An isoleucine at the start of a short helix sat at the heart of the binding site on the target, an HPr family phosphocarrier protein. Methionines lay beside it, and a second helix and several polar loop residues completed the surface.

Target sequence: MSKKSIVVTKVCEGHDNPIAELVQVACKFDSEITLESDNRKINAKSIMGIMAFNPSDGMSVDIVTKGDDEQEALVAIENFLVCE

Starting design, a minibinder of 66 residues: SMAARLIKIFRMLVAEAGNYSISAIEEVMKSLDEFAKKFPDNKEVARIVKELKAKLEKAKKAKEAK

Folding the sequences together gives this model.
Amino acid sequence: MSKKSIVVTKVCEGHDNPIAELVQVACKFDSEITLESDNRKINAKSIMGIMAFNPSDGMSVDIVTKGDDEQEALVAIENFLVCE
Amino acid sequence: SMAARLIKIFRMLVAEAGNYSISAIEEVMKSLDEFAKKFPDNKEVARIVKELKAKLEKAKKAKEAK
């Protein structure tokens, strides 16, 4: 299990469909990927979950990954949510 | 509209589903099935469901062949 707390800085710059792209990133990994905020927990591979979670600039999010590729999954999700 | 936005999202996901794990395809299928229940007569939604099911079955057959 890997866990990291981040603050979403810029989710959607240059993306036509940032929700679809976030789910696509998550789906490349075999690990379970959970996003947590304000006692809400959602599956990052769920489109409806991501839409309801609605990660936005300034939002505090815990990224939790569990699996063989959990470290790679965590880095990929973090890089997407903290666009630089 | 919401339906058009979700159709675009699902089309993008299904196009790349060949690169996903089986568990990830199954998660996308759950979301797609929920969406399809809200729009049962939408022909494009039905087409997307069929395409993802075919990709899931193909991925399962490839895993079983090993």

All structures and binding outcomes described here were predicted by computation, and none came from an assay.

In the starting model, the binder's first helix lay across target Ala20, Val23, Gln24, Ile47, Met48 and Met51. Its loop and second helix reached target Cys27, Asp30, Asn43, Lys45 and Met48. Each candidate was made from the current lead, meaning the best design up to that point, and compared with it.

## Candidate 1: p.Leu13Arg

When the binder took on p.Leu13Arg, its predicted engagement with the target was severely impaired. Leu13, in the binder's first helix, had rested against target Val23, Gln24 and Ile47. With arginine there, the binder could not be placed reliably on the target. A long, charged side chain probably suited this largely nonpolar spot poorly. The starting design remained the current lead.

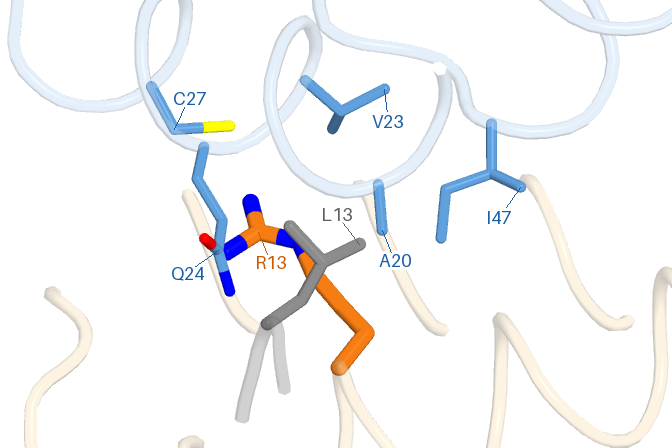
The p.Leu13Arg edit, with the old side chain in gray, the new one in orange, and target Ala20, Val23, Gln24, Cys27 and Ile47 in blue. The close-ups each come from a single predicted structure, whose polar contacts are dashed; the text counts only contacts that most of the models share.

## Candidate 2: p.Ile9Val

The candidate carrying p.Ile9Val was predicted to bind about as strongly as the current lead. Isoleucine at this first-helix position had touched target Asn17, Ala20 and Ile47, and valine reached the same residues. Isoleucine's extra carbon therefore seemed to contribute little. The edit was not kept.

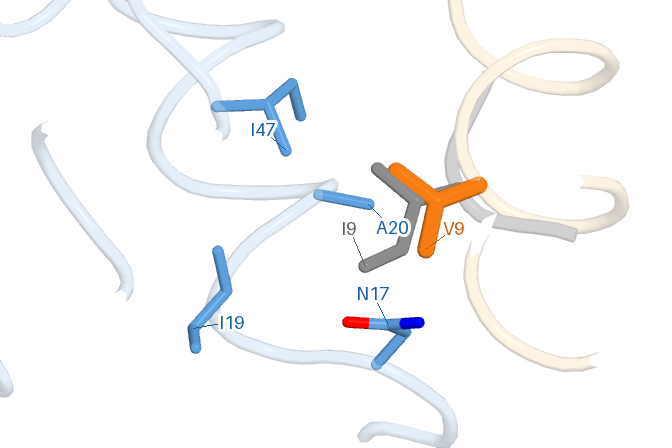
The p.Ile9Val edit beside target Asn17, Ile19, Ala20 and Ile47.

## Candidate 3: p.Met12Leu

Computed affinity after p.Met12Leu stood roughly level with that of the current lead. Met12, in the binder's first helix, had lain against target Asn17 and Ala20 while its backbone hydrogen-bonded to target Gln24. Leucine gave up the Ala20 contact and retained the rest, apparently at little cost. Methionine stayed.

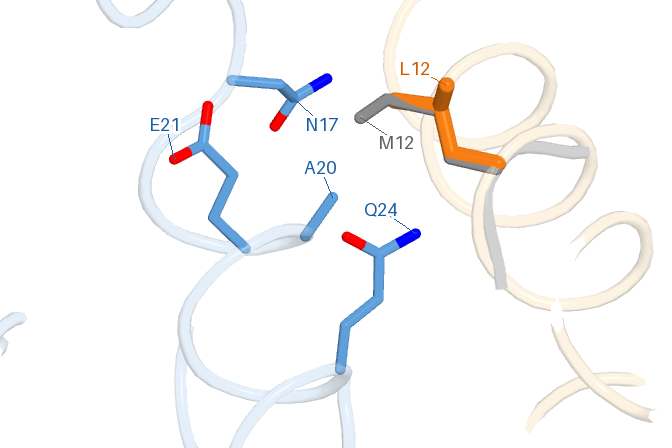
The p.Met12Leu edit with target Asn17, Ala20, Glu21 and Gln24.

## Candidate 4: p.Ala24Ile

With p.Ala24Ile in the binder, engagement was expected to be impaired. Ala24, early in the binder's second helix, had sat against target Cys27, whereas the isoleucine version yielded no dependable bound arrangement. Alanine lets helices approach closely, so a branched side chain may have held the surfaces apart, though there were no new contacts to confirm this. The edit was dropped.

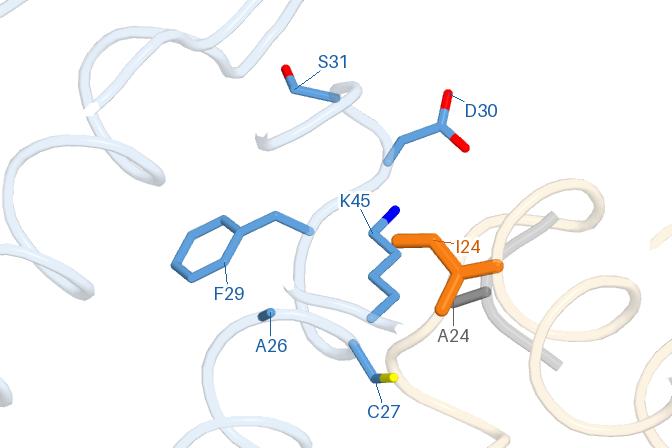
The p.Ala24Ile variant laid onto the earlier design's pose, near target Ala26, Cys27, Phe29, Asp30, Ser31 and Lys45.

## Candidate 5: p.Ser23Tyr

Evaluated with p.Ser23Tyr, the binder was modelled to bind about as well as the current lead. Its Ser23, in the second helix, had only grazed target Asp30 and Lys45, and tyrosine found no lasting partner. Binder Phe35 also lost its contact with target Met48. The larger ring seemed to add no useful surface, and serine was retained.

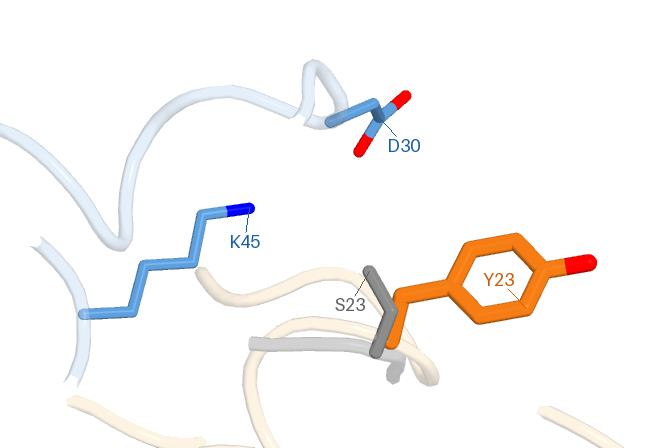
The p.Ser23Tyr edit with target Asp30 and Lys45.

## Candidate 6: p.Met12Phe

Predicted affinity after p.Met12Phe remained close to that of the current lead. The ring lay against target Ala20, Glu21 and Gln24, without methionine's Asn17 contact or backbone hydrogen bond to Gln24. Elsewhere, binder Arg5 met target Met51 and binder Glu16 and Tyr20 met target Gln24, while binder Ile9 left target Asn17. These gains and losses may have cancelled out, and the edit was not carried forward.

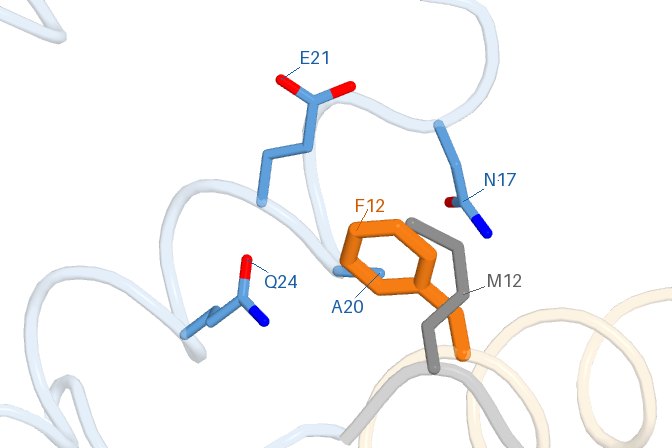
The p.Met12Phe edit beside target Asn17, Ala20, Glu21 and Gln24.

## Candidate 7: p.Ser31Glu

Once the binder took on p.Ser31Glu, its predicted engagement was greatly enhanced. Serine at this second-helix position had only brushed target Ser46 and Ile47. Glutamate settled against target Ser46, Ile47 and Met48, hydrogen-bonding to Ser46 and to the backbone of the other two.

Backbone NH groups in the first turn of a helix lack their usual partners, and that end carries a partial positive charge. A carboxylate long enough to reach them probably capped the target helix. Elsewhere, binder Arg5 and Tyr20 gained contacts with target Met51 and Gln24, respectively, and binder Ser21 formed a backbone-to-backbone hydrogen bond with target Cys27, although binder Phe35 eased away from target Met48. This candidate became the current lead.

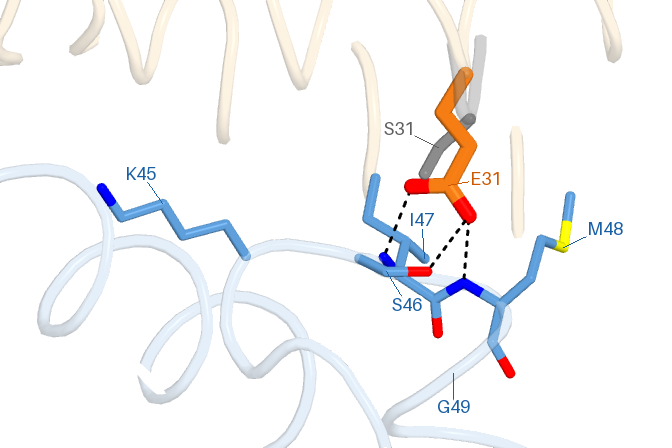
The p.Ser31Glu edit with target Lys45, Ser46, Ile47, Met48 and Gly49.

## Candidate 8: p.Ile9Leu

The candidate with p.Ile9Leu was computed to bind more strongly than the current lead. Leucine kept isoleucine's contacts with target Ala20 and Ile47 but exchanged Asn17 for Met51, and binder Glu16 came against target Gln24. Leucine branches farther from the backbone than isoleucine or valine, which may have suited both the binder's helix and the local fit. The edit was carried forward alongside Glu31.

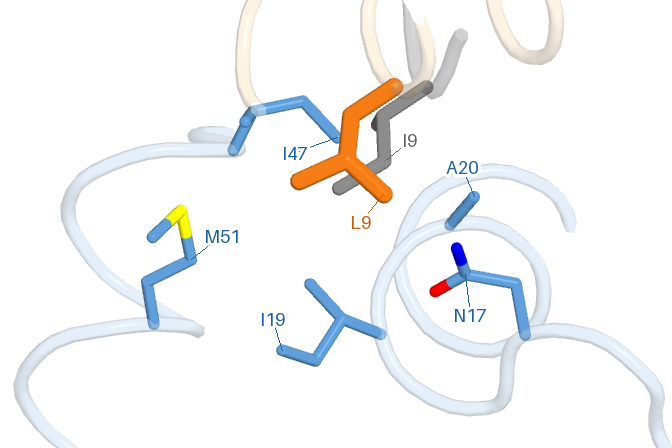
The p.Ile9Leu edit among target Asn17, Ile19, Ala20, Ile47 and Met51.

## Candidate 9: p.Lys66Gln

Modelled affinity after p.Lys66Gln stood above that of the current lead. This was the binder's last residue, and neither lysine nor glutamine held a persistent contact with the target. Elsewhere, binder Leu9 gained target Ile19 and binder Lys38 gained target Met48, while binder Glu16 loosened from target Gln24. The contacts did not explain how so remote an edit helped. This candidate became the current lead.

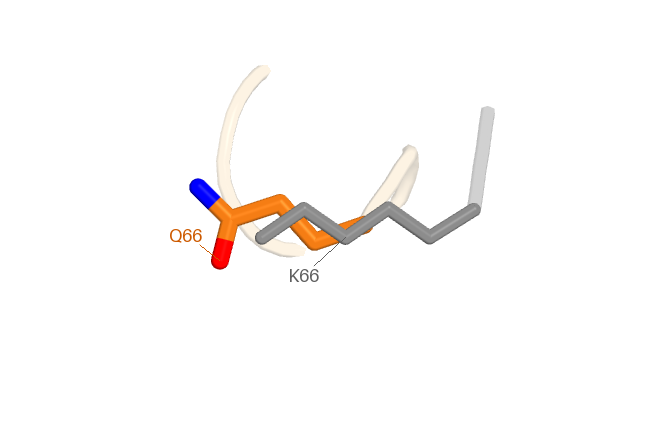
The p.Lys66Gln edit, with the old binder laid onto the new pose and no target residue near enough to draw.

## Candidate 10: p.Glu16Phe

When the binder acquired p.Glu16Phe, its expected engagement was essentially preserved. Glu16, late in the binder's first helix, had scarcely reached target Gln24, and phenylalanine made fuller contact with it. Laying a ring on this polar side chain apparently offered little, so the current lead was unchanged.

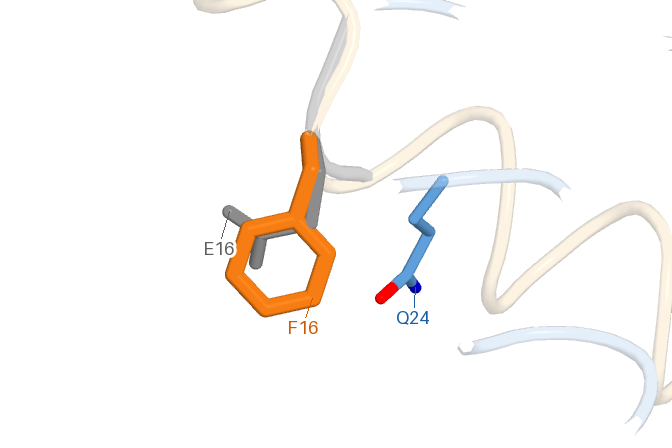
The p.Glu16Phe edit beside target Gln24.

## Candidate 11: p.Ile22Leu

Evaluated with p.Ile22Leu, the binder was predicted to bind about as tightly as the current lead. Isoleucine, at the start of the second helix, had made no consistent contact with the target, and leucine only skimmed target Asp30. A conservative exchange at the margin of the interface probably altered little, and it was not kept.

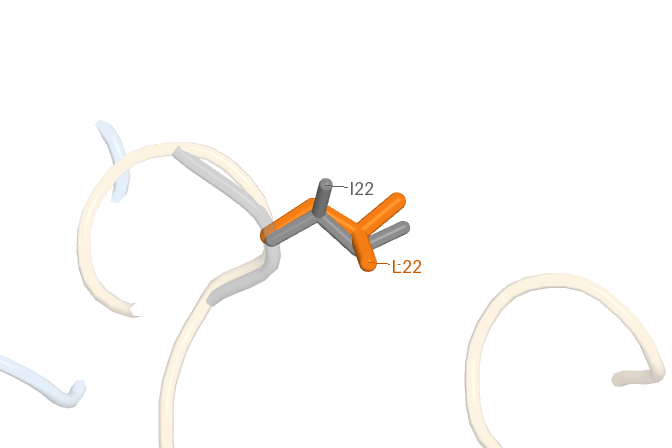
The p.Ile22Leu edit, with no target residue close enough to be shown.

## Candidate 12: p.Glu16Tyr

Affinity after p.Glu16Tyr was computed to be about level with that of the current lead. Like phenylalanine, tyrosine turned a glancing touch on target Gln24 into a firmer one, and its hydroxyl showed no hydrogen bond to the target. Together, the two rings suggested that this contact mattered little. Glutamate stayed.

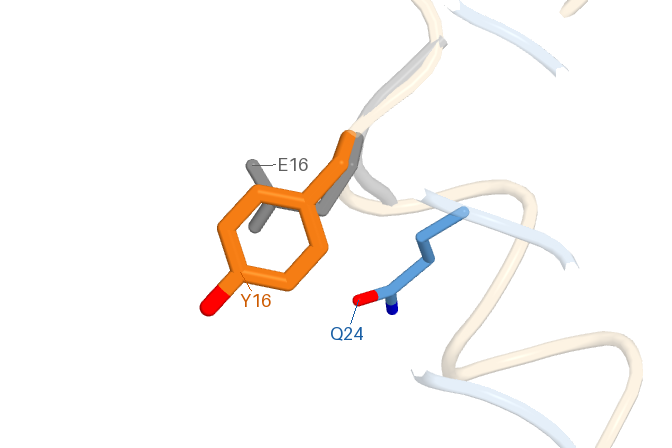
The p.Glu16Tyr edit beside target Gln24.

## Candidate 13: p.Asn19Glu

With p.Asn19Glu, the binder's modelled engagement was largely preserved. Asparagine, at the end of the first helix, had made only faint contact with target Lys28, whereas glutamate formed a salt bridge with it. Exposed charge pairs often gain little because water already solvates both partners well, which may have been the case here. The edit was left out.

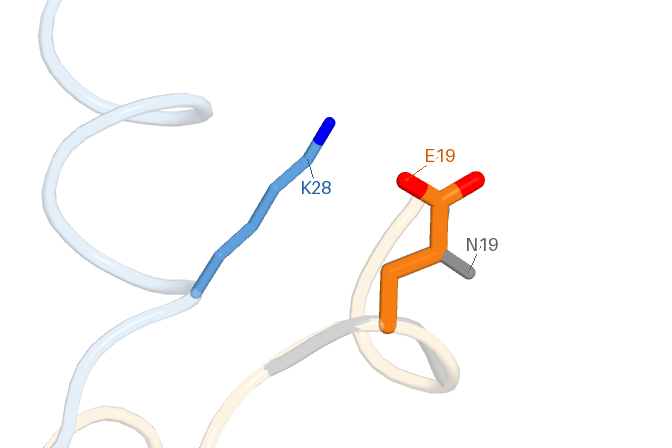
The p.Asn19Glu edit with target Lys28.

## Candidate 14: p.Phe35Tyr

The candidate bearing p.Phe35Tyr was predicted to bind more weakly than the current lead. Phe35, in the binder's second helix, had lightly touched target Met48, and tyrosine kept no stable target contact. Binder Leu6 and Lys38 also lost target Met48, and binder Leu9 lost target Ile19. The added hydroxyl may have unsettled the packing that positioned those neighbours. Phenylalanine was retained.

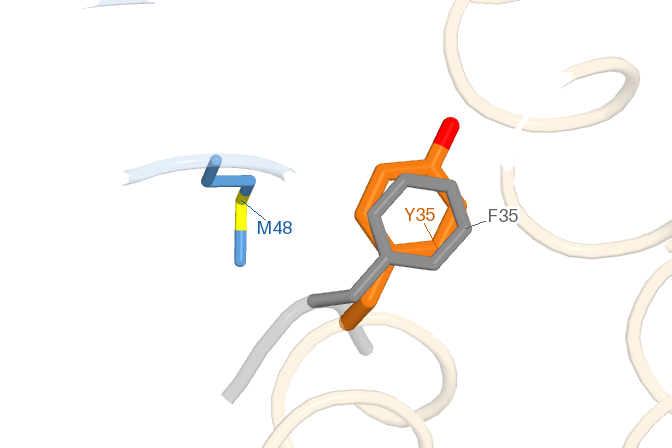
The p.Phe35Tyr edit near target Met48.

## Candidate 15: p.Leu9Glu

Expected affinity after p.Leu9Glu stood about even with that of the current lead. Leucine had by now been resting on target Ile19 and Ile47. Glutamate kept both contacts and added a hydrogen bond to the backbone of target Ala20, while binder Glu16 regained target Gln24. Its stem, unbranched near the backbone like leucine's, probably supplied similar packing, and the hydrogen bond may have offset the cost of the charge. Leucine stayed.

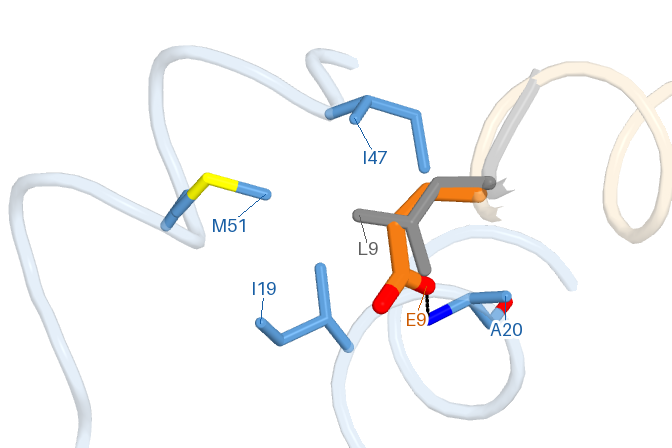
The p.Leu9Glu edit among target Ile19, Ala20, Ile47 and Met51.

## Candidate 16: p.Leu13Phe

When the binder took on p.Leu13Phe, its predicted engagement was sharply impaired. Phenylalanine retained leucine's contacts with target Val23, Gln24 and Ile47 and also reached Cys27. However, binder Leu9 lost target Ile19, binder Met12 lost target Ala20, and binder Ser23 lost a hydrogen bond to target Asp30. Taken with the arginine result, this suggested a space too tight for larger side chains, even nonpolar ones. The edit was rejected.

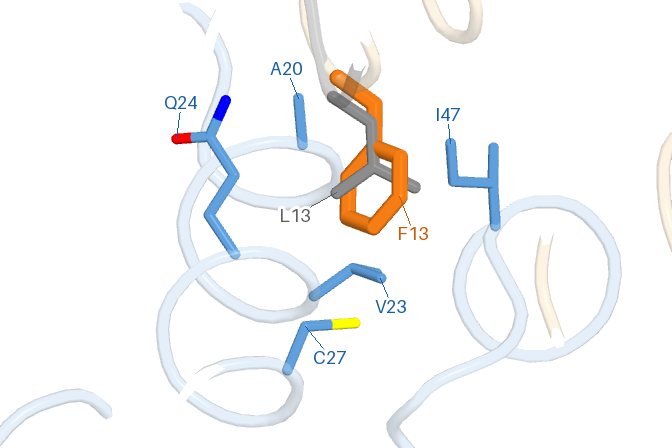
The p.Leu13Phe edit with target Ala20, Val23, Gln24, Cys27 and Ile47.

## What the predictions favored

The best design overall was candidate 9, carrying p.Ile9Leu/p.Ser31Glu/p.Lys66Gln, and it was predicted to bind far more strongly than the starting design.

Final sequence: SMAARLIKLFRMLVAEAGNYSISAIEEVMKELDEFAKKFPDNKEVARIVKELKAKLEKAKKAKEAQ

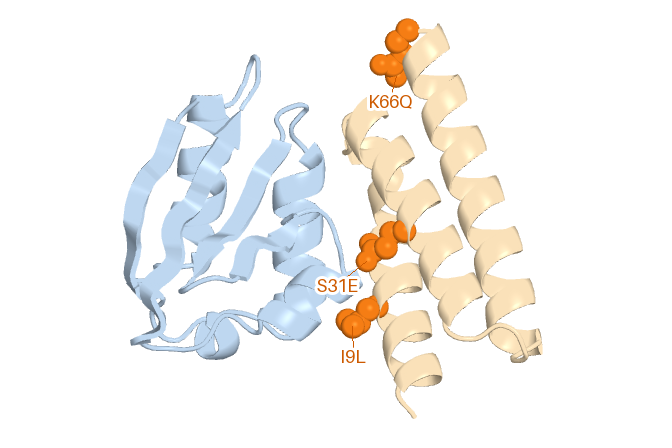
The whole final complex, with the target in pale blue, the binder in pale orange, and side chains that differ from the start as orange spheres.

Above all, the predictions favored glutamate at binder position 31, reaching target Ser46 and the backbone of Ile47 and Met48, and leucine at position 13, fitted against target Val23, Gln24 and Ile47. They also favored a small residue at binder position 24, facing target Cys27, and phenylalanine over tyrosine at 35. At position 9, leucine did better than isoleucine, and glutamate matched leucine. Glutamine at 66 helped for reasons that remained unclear.

Around these positions, binder Met2, Leu6 and Phe10 covered the nonpolar patch of target Ile47, Met48 and Met51. Binder Ser21 and Ser23 hydrogen-bonded along the target stretch from Cys27 to Asp30, and binder Glu27 paired with target Asn43 and Lys45. Of these, only Ser23 was varied, so the importance of the others rested on the modelled contacts alone.

The predictions disfavored arginine or an aromatic ring at binder position 13, added bulk at 24 and a ring hydroxyl at 35. They were indifferent to the edits tried at 12, 16, 19, 22 and 23, even where a new contact or salt bridge appeared.